Reading a nanobody interface on microsporidian ribosomal protein L27

At this site, a leucine on one strand of the target offers a greasy foothold beside a surface rich in lysine. In the starting design, an alanine, an isoleucine and a leucine of the binder all press against it. The target is 60S ribosomal protein L27 from Microsporidia, a component of the large ribosomal subunit, and the sequence shown may be one domain of it. The binder is a nanobody. Everything here, structures and binding effects alike, is computed, and nothing has been measured.

Target sequence: MLFEENTIVVVLKGRFAGKKGIVVSVSEDKNRYTVIGIEKMPKPVKEDMNEKLKQKFLKMKTFIKTYNGGHILATRFKSDIKLSGIDFAKLTSAEERKKVSELVKNTFDNAIKQKKSPWLFSKLKI

Starting binder sequence: EVQLVESGGGLVQAGGSLRLSCVASGISVSGRALAWYRQPPGNERDWVATIHQSRLLYADSVKGRFTVSRDNAKNTLYLQMNSLEPEDTATYYCWDILNNIWGQGTLVTVSS

Co-folded model of the target and the binder:
Amino acid sequence: MLFEENTIVVVLKGRFAGKKGIVVSVSEDKNRYTVIGIEKMPKPVKEDMNEKLKQKFLKMKTFIKTYNGGHILATRFKSDIKLSGIDFAKLTSAEERKKVSELVKNTFDNAIKQKKSPWLFSKLKI
Amino acid sequence: EVQLVESGGGLVQAGGSLRLSCVASGISVSGRALAWYRQPPGNERDWVATIHQSRLLYADSVKGRFTVSRDNAKNTLYLQMNSLEPEDTATYYCWDILNNIWGQGTLVTVSS
């Protein structure tokens, strides 16, 4: 087994290639890895922005997706973010995915405030 | 210190070819997880290709046209780009995935 739960990974392929995430579920055959991750970090807001634009800039976008092991790359980092009460194996409906996505987003927002897992939230630089 | 420096970009007509280079210092390219990304004008960075050990991964939009490779003796990552299309116009970056180090980029412009 190359990846265990709580491993911080980088996605290597697909829509979310280059994005960072946490392994939250590993299939019994250890070929499938469910990852929650960050698609877009919140943007800085300015005092002169209207409220609608401020809310758009503050919005973190997350993703939940399952990958084969060859499509993600393990880092040396492990997550210290707690994700209790979420059963990622039972995300079969769009309604359930939406609820879990909101819980993930709220968990990540709190983790940033508590300065947990800083490498996961670090901004890519040019 | 670790640095990645891209080169080989330029203006090319549609259907043409270019080879991009990414010279590394402070790290060895051998076996390392390295990637090519591109940022089209006014758009976000898009993944192009990844090389890790013997594994080669390509975005669907470039499969069959682009080839990623490395030369360990020159400590250099390459992107061979063939059958270029105007949609390939972008600034191309190399990325050391686990160290989270990016190059400064090289501009490729494909004219119709």
């Amino acid at each position: 087994m190359l990846f265990e739960e709580n491993t911080i990974v980088v996605v290597l392929k697909g829509r979310f290639a280059g994005k960072k995430g946490i392994v939250v579920s590993v299939s019994e055959d250890k070929n499938r890895y469910t990852v929650i991750g960050i698609e877009k970090m919140p943007k800085p807001v300015k005092e002169d922005m209207n409220e609608k634009l401020k809310q758009k800039f503050l919005k973190m976008k997350t993703f939940i997706k399952t990958y084969n092991g060859g499509h993600i790359l393990a880092t040396r980092f492990k997550s210290d973010i707690k994700l209790s009460g979420i059963d990622f194996a039972k995300l079969t409906s769009a309604e359930e995915r939406k609820k879990v996505s909101e819980l993930v987003k709220n968990t990540f927002d709190n983790a940033i405030k508590q300065k947990k897992s800083p490498w996961l939230f670090s901004k890519l630089k040019i | 210190e670790v640095q990645l420096v891209e080169s080989g970009g330029g203006l090319v007509q549609a259907g043409g070819s270019l080879r991009l280079s990414c010279v590394a210092s402070g790290i060895s390219v051998s076996g390392r997880a390295l990637a090519w990304y591109r940022q089209p004008p006014g758009n976000e960075r898009d993944w192009v290709a990844t090389i890790h050990q013997s594994r080669l991964l390509y975005a669907d939009s470039v499969k069959g046209r682009f080839t990623v490779s490395r030369d360990n003796a020159k400590n250099t990552l390459y992107l061979q780009m063939n059958s270029l299309e105007p949609e390939d116009t972008a600034t191309y970056y190399c990325w050391d995935i686990l160290n989270n180090i990016w190059g400064q980029g090289t501009l490729v412009t494909v004219s119709s």

Residues are numbered sequentially along each chain, not by an antibody scheme. The leucine is target Leu73. Around it lie target Val10, Leu12, Ala17 and Gly18, and a loop running from Ser122 to Ile126. The binder's third loop, CDR3, reaches both areas: Ile97 packs on Val10 and Leu73, Leu98 on Leu73 and Thr75, and Trp95 on Gly18 and Leu124. The framework contributes too, with Tyr37 hydrogen-bonding to the backbone of Ala17 and Gly18. Each trial below alters the running best, which at first is this starting design.

Problem: Trial 1 makes the edit L98V in CDR3. The old Leu98 packs on target Leu73 and Thr75. Does a shorter, branched hydrophobic side chain serve as well?

Solution: L98V underperforms the running best in silico, so Leu98 stays. The model settles on no reliable placement for the edited binder, so its contacts can't be read. A likely reason is that valine, being smaller, offers less surface to Leu73.

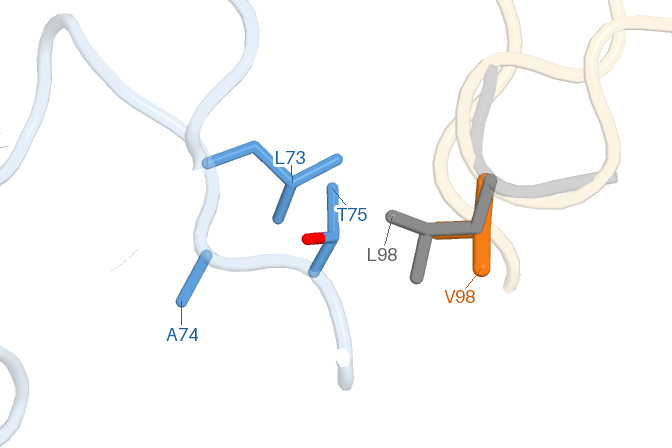
L98V laid onto the earlier design's pose, with the old side chain in gray, the new one in orange and target Leu73, Ala74 and Thr75 in blue. In every panel, a dashed line is a polar contact in that particular model; the discussion ignores those that don't recur across predictions.

Problem: Trial 2 makes the edit N99Q, one position along CDR3. Asn99 has no lasting contact with the target. What does a longer side chain with the same amide group do here?

Solution: The edit is predicted to be neutral, and the running best is unchanged. The placement of the edited binder is uncertain, so there are no new contacts to describe. Since the old side chain does little at the interface, a small effect is unsurprising.

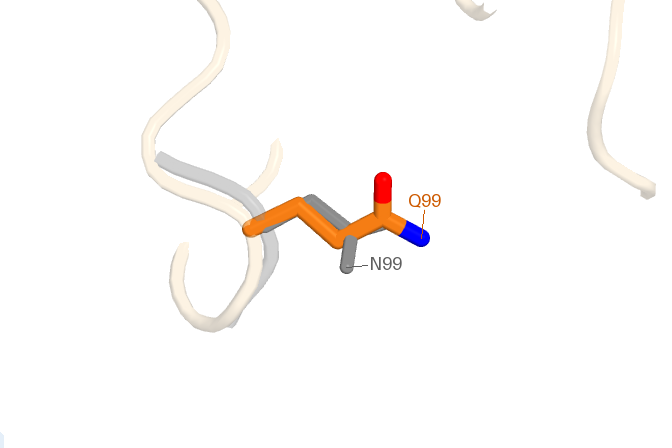
N99Q laid onto the earlier design's pose, with no target residue close enough to be drawn.

Problem: Trial 3 returns to Leu98 with the edit L98E. The leucine still packs on target Leu73 and Thr75. Can a negatively charged side chain take over that spot?

Solution: L98E is expected to be a weaker binder, and Leu98 is kept. Again the model gives no dependable placement. The probable reason is polarity: a charged group gains little beside the hydrophobic Leu73.

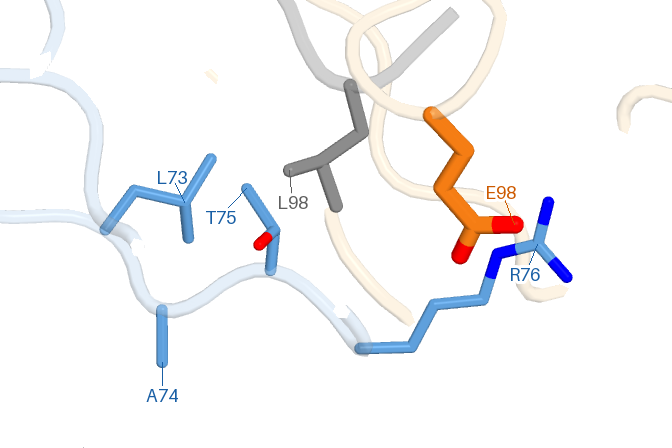
L98E, with target Leu73, Ala74 and Thr75 and Arg76 drawn.

Problem: Trial 4 makes the edit L98A, which trims the same leucine, with its packing on target Leu73 and Thr75, to a single methyl group. How much does the rest of that side chain matter?

Solution: The edit is predicted to be deleterious, and the running best stands. No trustworthy placement emerges here either. The result fits the idea that alanine is too small to replace leucine's packing, though the contacts can't confirm it.

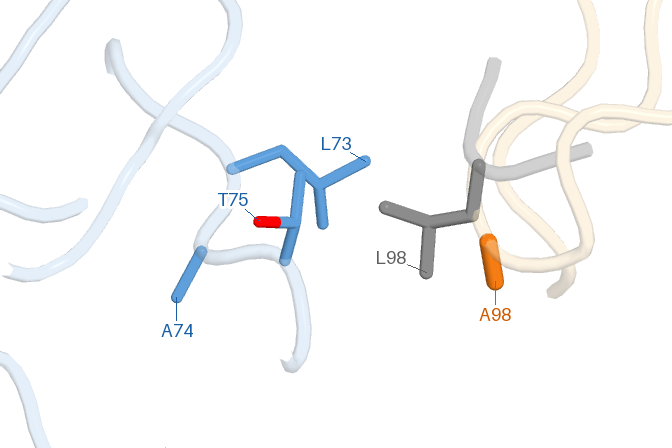
L98A, with target Leu73, Ala74 and Thr75 drawn.

Problem: Trial 5 makes the edit I97F in CDR3. The old Ile97 packs on target Val10 and Leu73. What follows when an aromatic ring replaces this branched aliphatic chain?

Solution: I97F outperforms the running best in silico by a wide margin and becomes the new running best. Phe97 packs on target Val10, Leu12 and Gly18. Binder His52 now packs on Leu12 as well, while Lys63 no longer sits close to the like-charged Lys13, and Trp95 gives up Gly18. The larger, flat ring probably covers more of this hydrophobic patch.

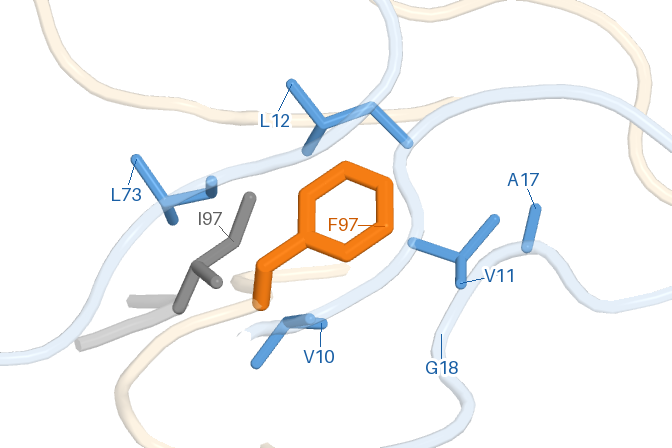
I97F, with target Val10, Val11, Leu12, Ala17, Gly18 and Leu73 drawn.

Problem: Trial 6 makes the edit F97R on the running best, which now carries I97F. Phe97 packs on target Val10, Leu12 and Gly18. Does a long, positively charged side chain suit the same place?

Solution: F97R is expected to be a much weaker binder, and Phe97 remains. The model finds no dependable placement, so the new contacts are unknown. Arginine's charge is a likely handicap next to valine and leucine, on a target already rich in lysine.

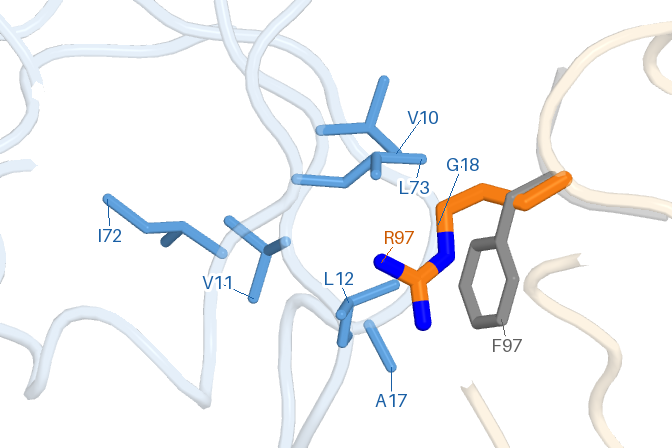
F97R laid onto the earlier design's pose, with target Val10, Val11, Leu12, Ala17, Gly18, Ile72 and Leu73 drawn.

Problem: Trial 7 makes the edit N99Q, this time with Phe97 in place. Asn99 still has no lasting contact with the target. Does the new neighbor change what glutamine does?

Solution: The edit performs on a par with the running best in silico, and Asn99 is retained. Gln99 makes no lasting contact either, which may be why so little changes.

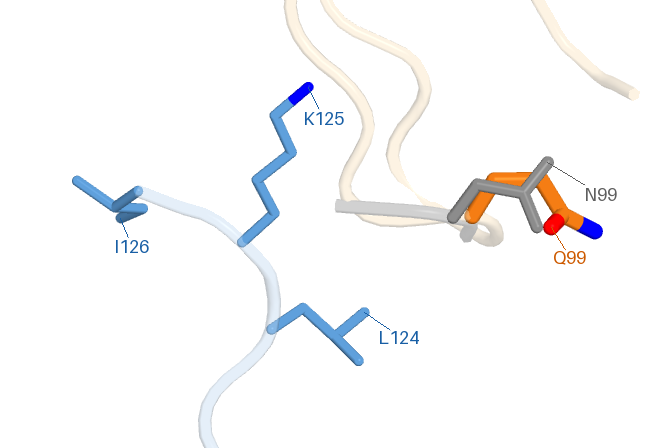
N99Q in the Phe97 background, with target Leu124, Lys125 and Ile126 drawn.

Problem: Trial 8 makes the edit I101T near the end of CDR3. Ile101 has no lasting contact with the target. Is its hydrophobic character needed?

Solution: I101T is predicted to be neutral, and the running best keeps Ile101. Thr101 is equally without lasting contact. A side chain that doesn't engage the target can plausibly change from hydrophobic to polar at little cost.

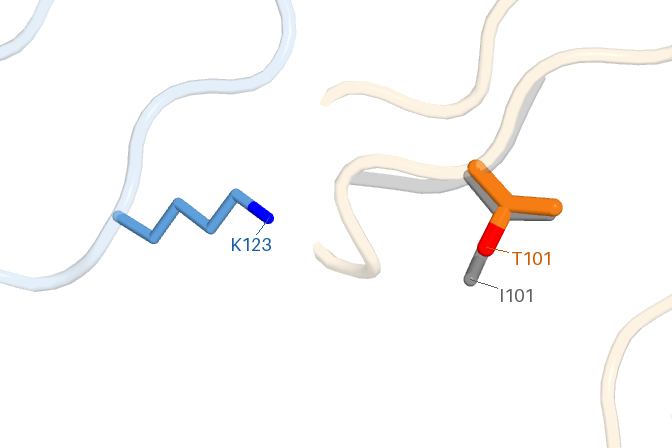
I101T, with target Lys123 drawn.

Problem: Trial 9 makes the edit A33W in CDR1. The small Ala33 only grazes target Leu12 and Leu73. Can a large aromatic side chain make more of this position?

Solution: A33W is expected to be a weaker binder, so Ala33 stays. The binder is modelled in a different pose, where Trp33 packs on target Ile86, Asp87, Leu91, Glu96 and Val100. Tryptophan may simply be too bulky for the original arrangement.

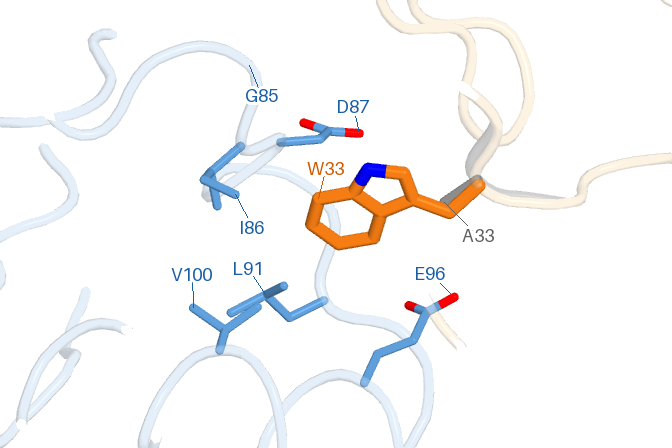
A33W, with the old binder laid onto the new pose and target Gly85, Ile86, Asp87, Leu91, Glu96 and Val100 drawn.

Problem: Trial 10 makes the edit L98F. In the running best, Leu98 packs on target Leu73. Does an aromatic ring work at this neighbor of Phe97?

Solution: The edit underperforms in silico, and Leu98 is kept. Phe98 has no lasting contact with the target. Trp95 packs on Gly18, but Tyr37 loses its packing on Ala17 and its hydrogen bond to the backbone of Gly18, and His52 leaves Leu12. The ring's different size and shape may not fit where leucine does.

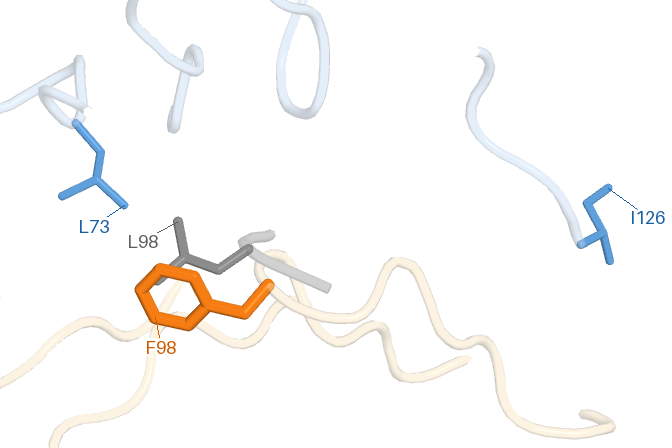
L98F, with target Leu73 and Ile126 drawn.

Problem: Trial 11 makes the edit N100E in CDR3. Asn100 makes only slight contact with target Lys123 and Leu124. What does a negative charge do beside this lysine-bearing loop?

Solution: N100E is predicted to be beneficial and joins I97F in the running best. Glu100 forms a salt bridge with target Lys20, packs on Lys123, and its side chain hydrogen-bonds to the backbone of Leu124. Leu57 loses its packing on Lys13. Opposite charges offer a simple likely reason for the gain.

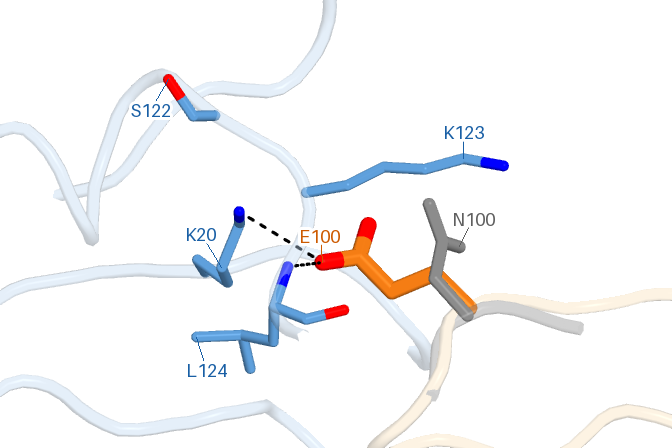
N100E, with target Lys20, Ser122, Lys123 and Leu124 drawn.

Problem: Trial 12 makes the edit H52I in CDR2. His52 packs on target Leu12. Would a purely aliphatic side chain be a better partner for that leucine?

Solution: H52I is expected to be a weaker binder, and His52 remains. Yet Ile52 still packs on Leu12, and Arg55 gains a hydrogen bond to the backbone of Gly70. The contacts don't explain this result.

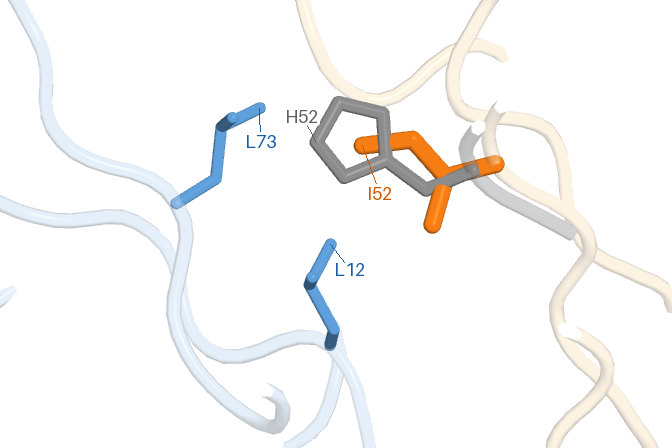
H52I, with target Leu12 and Leu73 drawn.

Problem: Trial 13 makes the edit N99Q, now with both Phe97 and Glu100 present. Asn99 makes only glancing contact with target Lys123, Leu124, Lys125 and Ile126. Does the extra length count for anything in this setting?

Solution: Here N99Q outperforms the running best in silico and is carried forward with I97F and N100E. Gln99 packs on target Lys125, and the backbone of Leu98 hydrogen-bonds with that of Lys125. The longer side chain probably reaches the lysine better. The same edit is neutral in the two earlier backgrounds, so its value seems to depend on its surroundings.

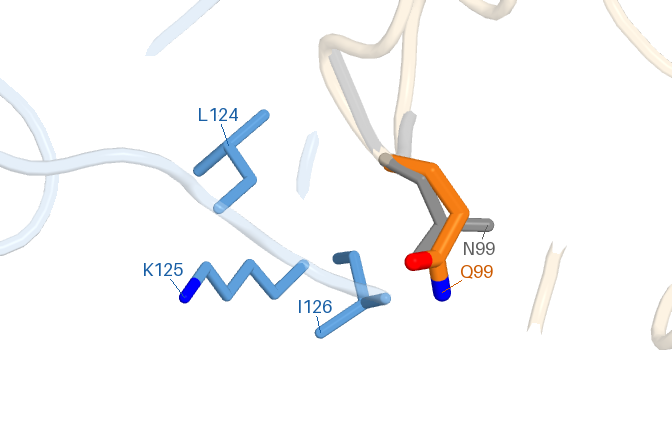
N99Q in the Phe97 and Glu100 background, with target Leu124, Lys125 and Ile126 drawn.

Problem: Trial 14 makes the edit F97N. Phe97 packs on target Val10, Leu12 and Gly18. Can a small, polar side chain hold this position?

Solution: F97N is predicted to be deleterious, and Phe97 stays. Asn97 still packs on Val10 and Leu12, but not Gly18. Leu57 gains packing on Lys13, while Arg32 loses its hydrogen bond to the backbone of Ile126 and Leu98 loses its backbone pairing with Lys125 and Ile126. Asparagine's polarity is probably a poor match for the patch.

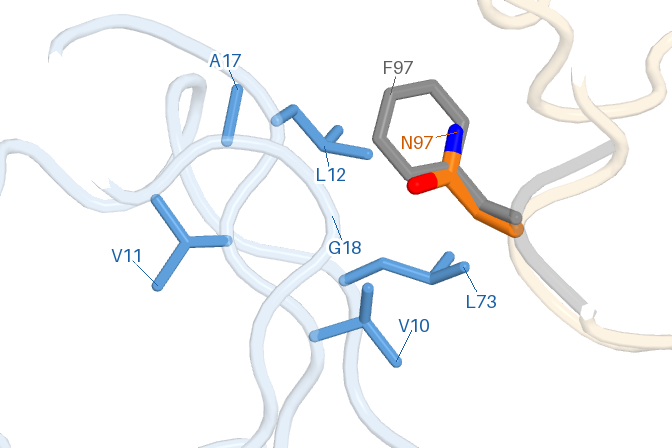
F97N, with target Val10, Val11, Leu12, Ala17, Gly18 and Leu73 drawn.

Problem: Trial 15 makes the edit F97M, again replacing the ring that packs on target Val10, Leu12 and Gly18. Is a long, flexible hydrophobic chain an adequate substitute?

Solution: The edit is expected to give a weaker binder, and the running best holds. Met97 packs on Leu12 and Ala17. Arg55 gains a hydrogen bond to the backbone of Gly70 and Leu57 packs on Lys13, but Arg32 loses its bond to the backbone of Ile126, Tyr37 its packing on Ala17, and His52 its packing on Leu12. Methionine is hydrophobic but not aromatic, which suggests that the ring itself matters.

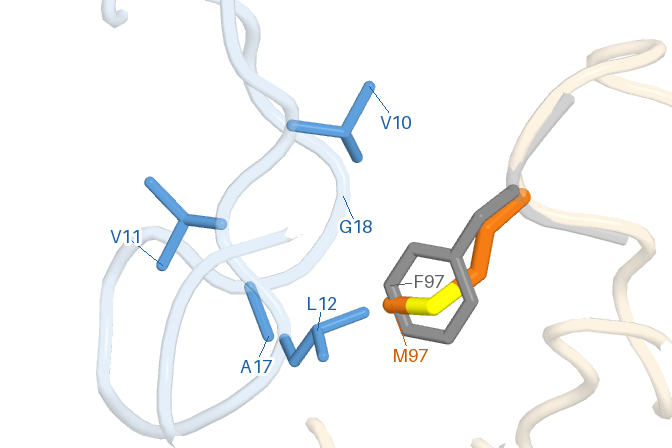
F97M, with target Val10, Val11, Leu12, Ala17 and Gly18 drawn.

Problem: Trial 16 makes the edit E100I. Glu100 packs on target Lys20 and Lys123, forms a salt bridge with Lys20, and hydrogen-bonds through its backbone to Lys123 and through its side chain to the backbone of Leu124. Can a hydrophobic residue replace it?

Solution: E100I underperforms in silico, and Glu100 is retained. Ile100 packs on Leu124 alone. Arg32 loses its hydrogen bond to the backbone of Ile126, and Leu98 its backbone pairing with Lys125 and Ile126. Isoleucine has no charge to offer Lys20, a likely part of the loss.

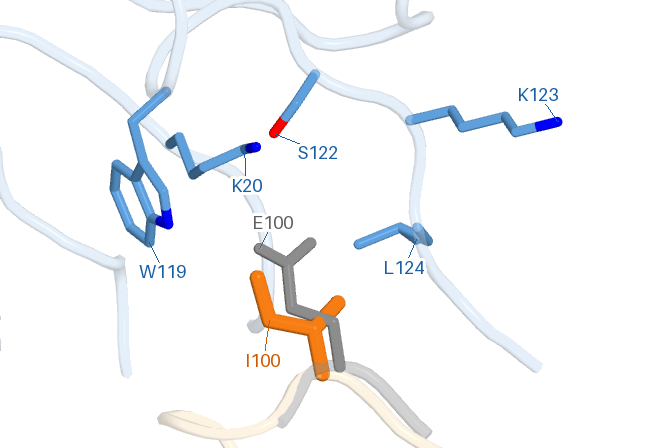
E100I, with target Lys20, Trp119, Ser122, Lys123 and Leu124 drawn.

Problem: Trial 17 makes the edit F97I, which puts the starting residue back while Gln99 and Glu100 remain. Phe97 packs on target Val10, Leu12 and Gly18. Is the ring still needed in this company?

Solution: F97I is predicted to be strongly deleterious, and Phe97 stays. Ile97 packs only on Val10, and the binder shifts on the target. Arg45 gains Ile126 and Leu57 gains Lys13, but Lys63 returns close to the like-charged Lys13. Arg32 loses its bond to the backbone of Ile126, Tyr37 its packing on Ala17, and His52 its packing on Leu12. The smaller, non-aromatic chain probably covers the patch less well.

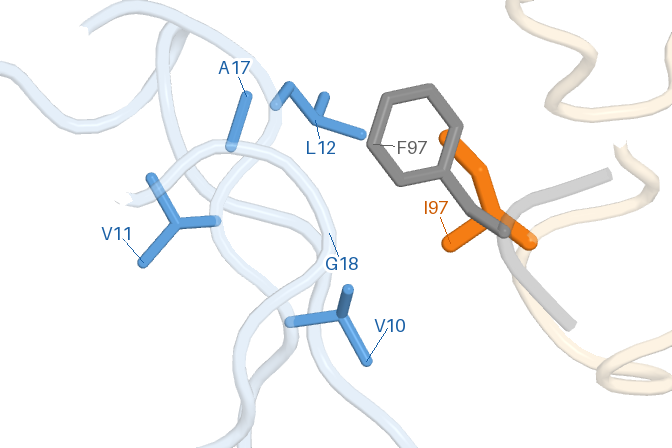
F97I, with target Val10, Val11, Leu12, Ala17 and Gly18 drawn.

The overall best is the running best from trial 13, carrying I97F, N99Q and N100E. It is expected to be a far stronger binder than the starting design, and the model is confident of its interface.

Final binder sequence: EVQLVESGGGLVQAGGSLRLSCVASGISVSGRALAWYRQPPGNERDWVATIHQSRLLYADSVKGRFTVSRDNAKNTLYLQMNSLEPEDTATYYCWDFLQEIWGQGTLVTVSS

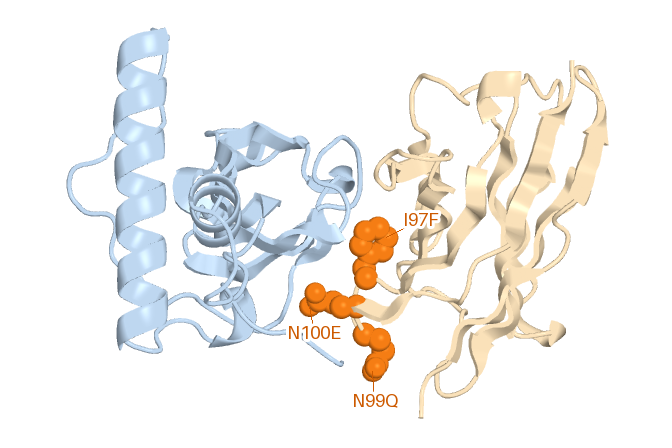
The whole final complex, with the target in pale blue, the binder in pale orange and the side chains that differ from the start as orange spheres.

What does this target want from a binder? The predictions favor an aromatic ring at binder position 97, against target Val10, Leu12 and Gly18; isoleucine, methionine, asparagine and arginine all fare worse there. At 98 they favor leucine, packed near Leu73, over smaller, charged or aromatic replacements. At 100 they favor a negative charge facing Lys20 and Lys123, over either asparagine or isoleucine. Glutamine at 99 helps only once Phe97 and Glu100 are both present, so its benefit is best treated as conditional.

Around this core, the final model keeps Tyr37 on Ala17 and Gly18, Thr50 and His52 on Leu12, and a salt bridge between binder Glu44 and target Lys40. Of these, only His52 is tested, and isoleucine does worse there for reasons the contacts leave open. The predictions advise against tryptophan at 33, and against positive charge at 97. Position 101 appears tolerant, at least of threonine.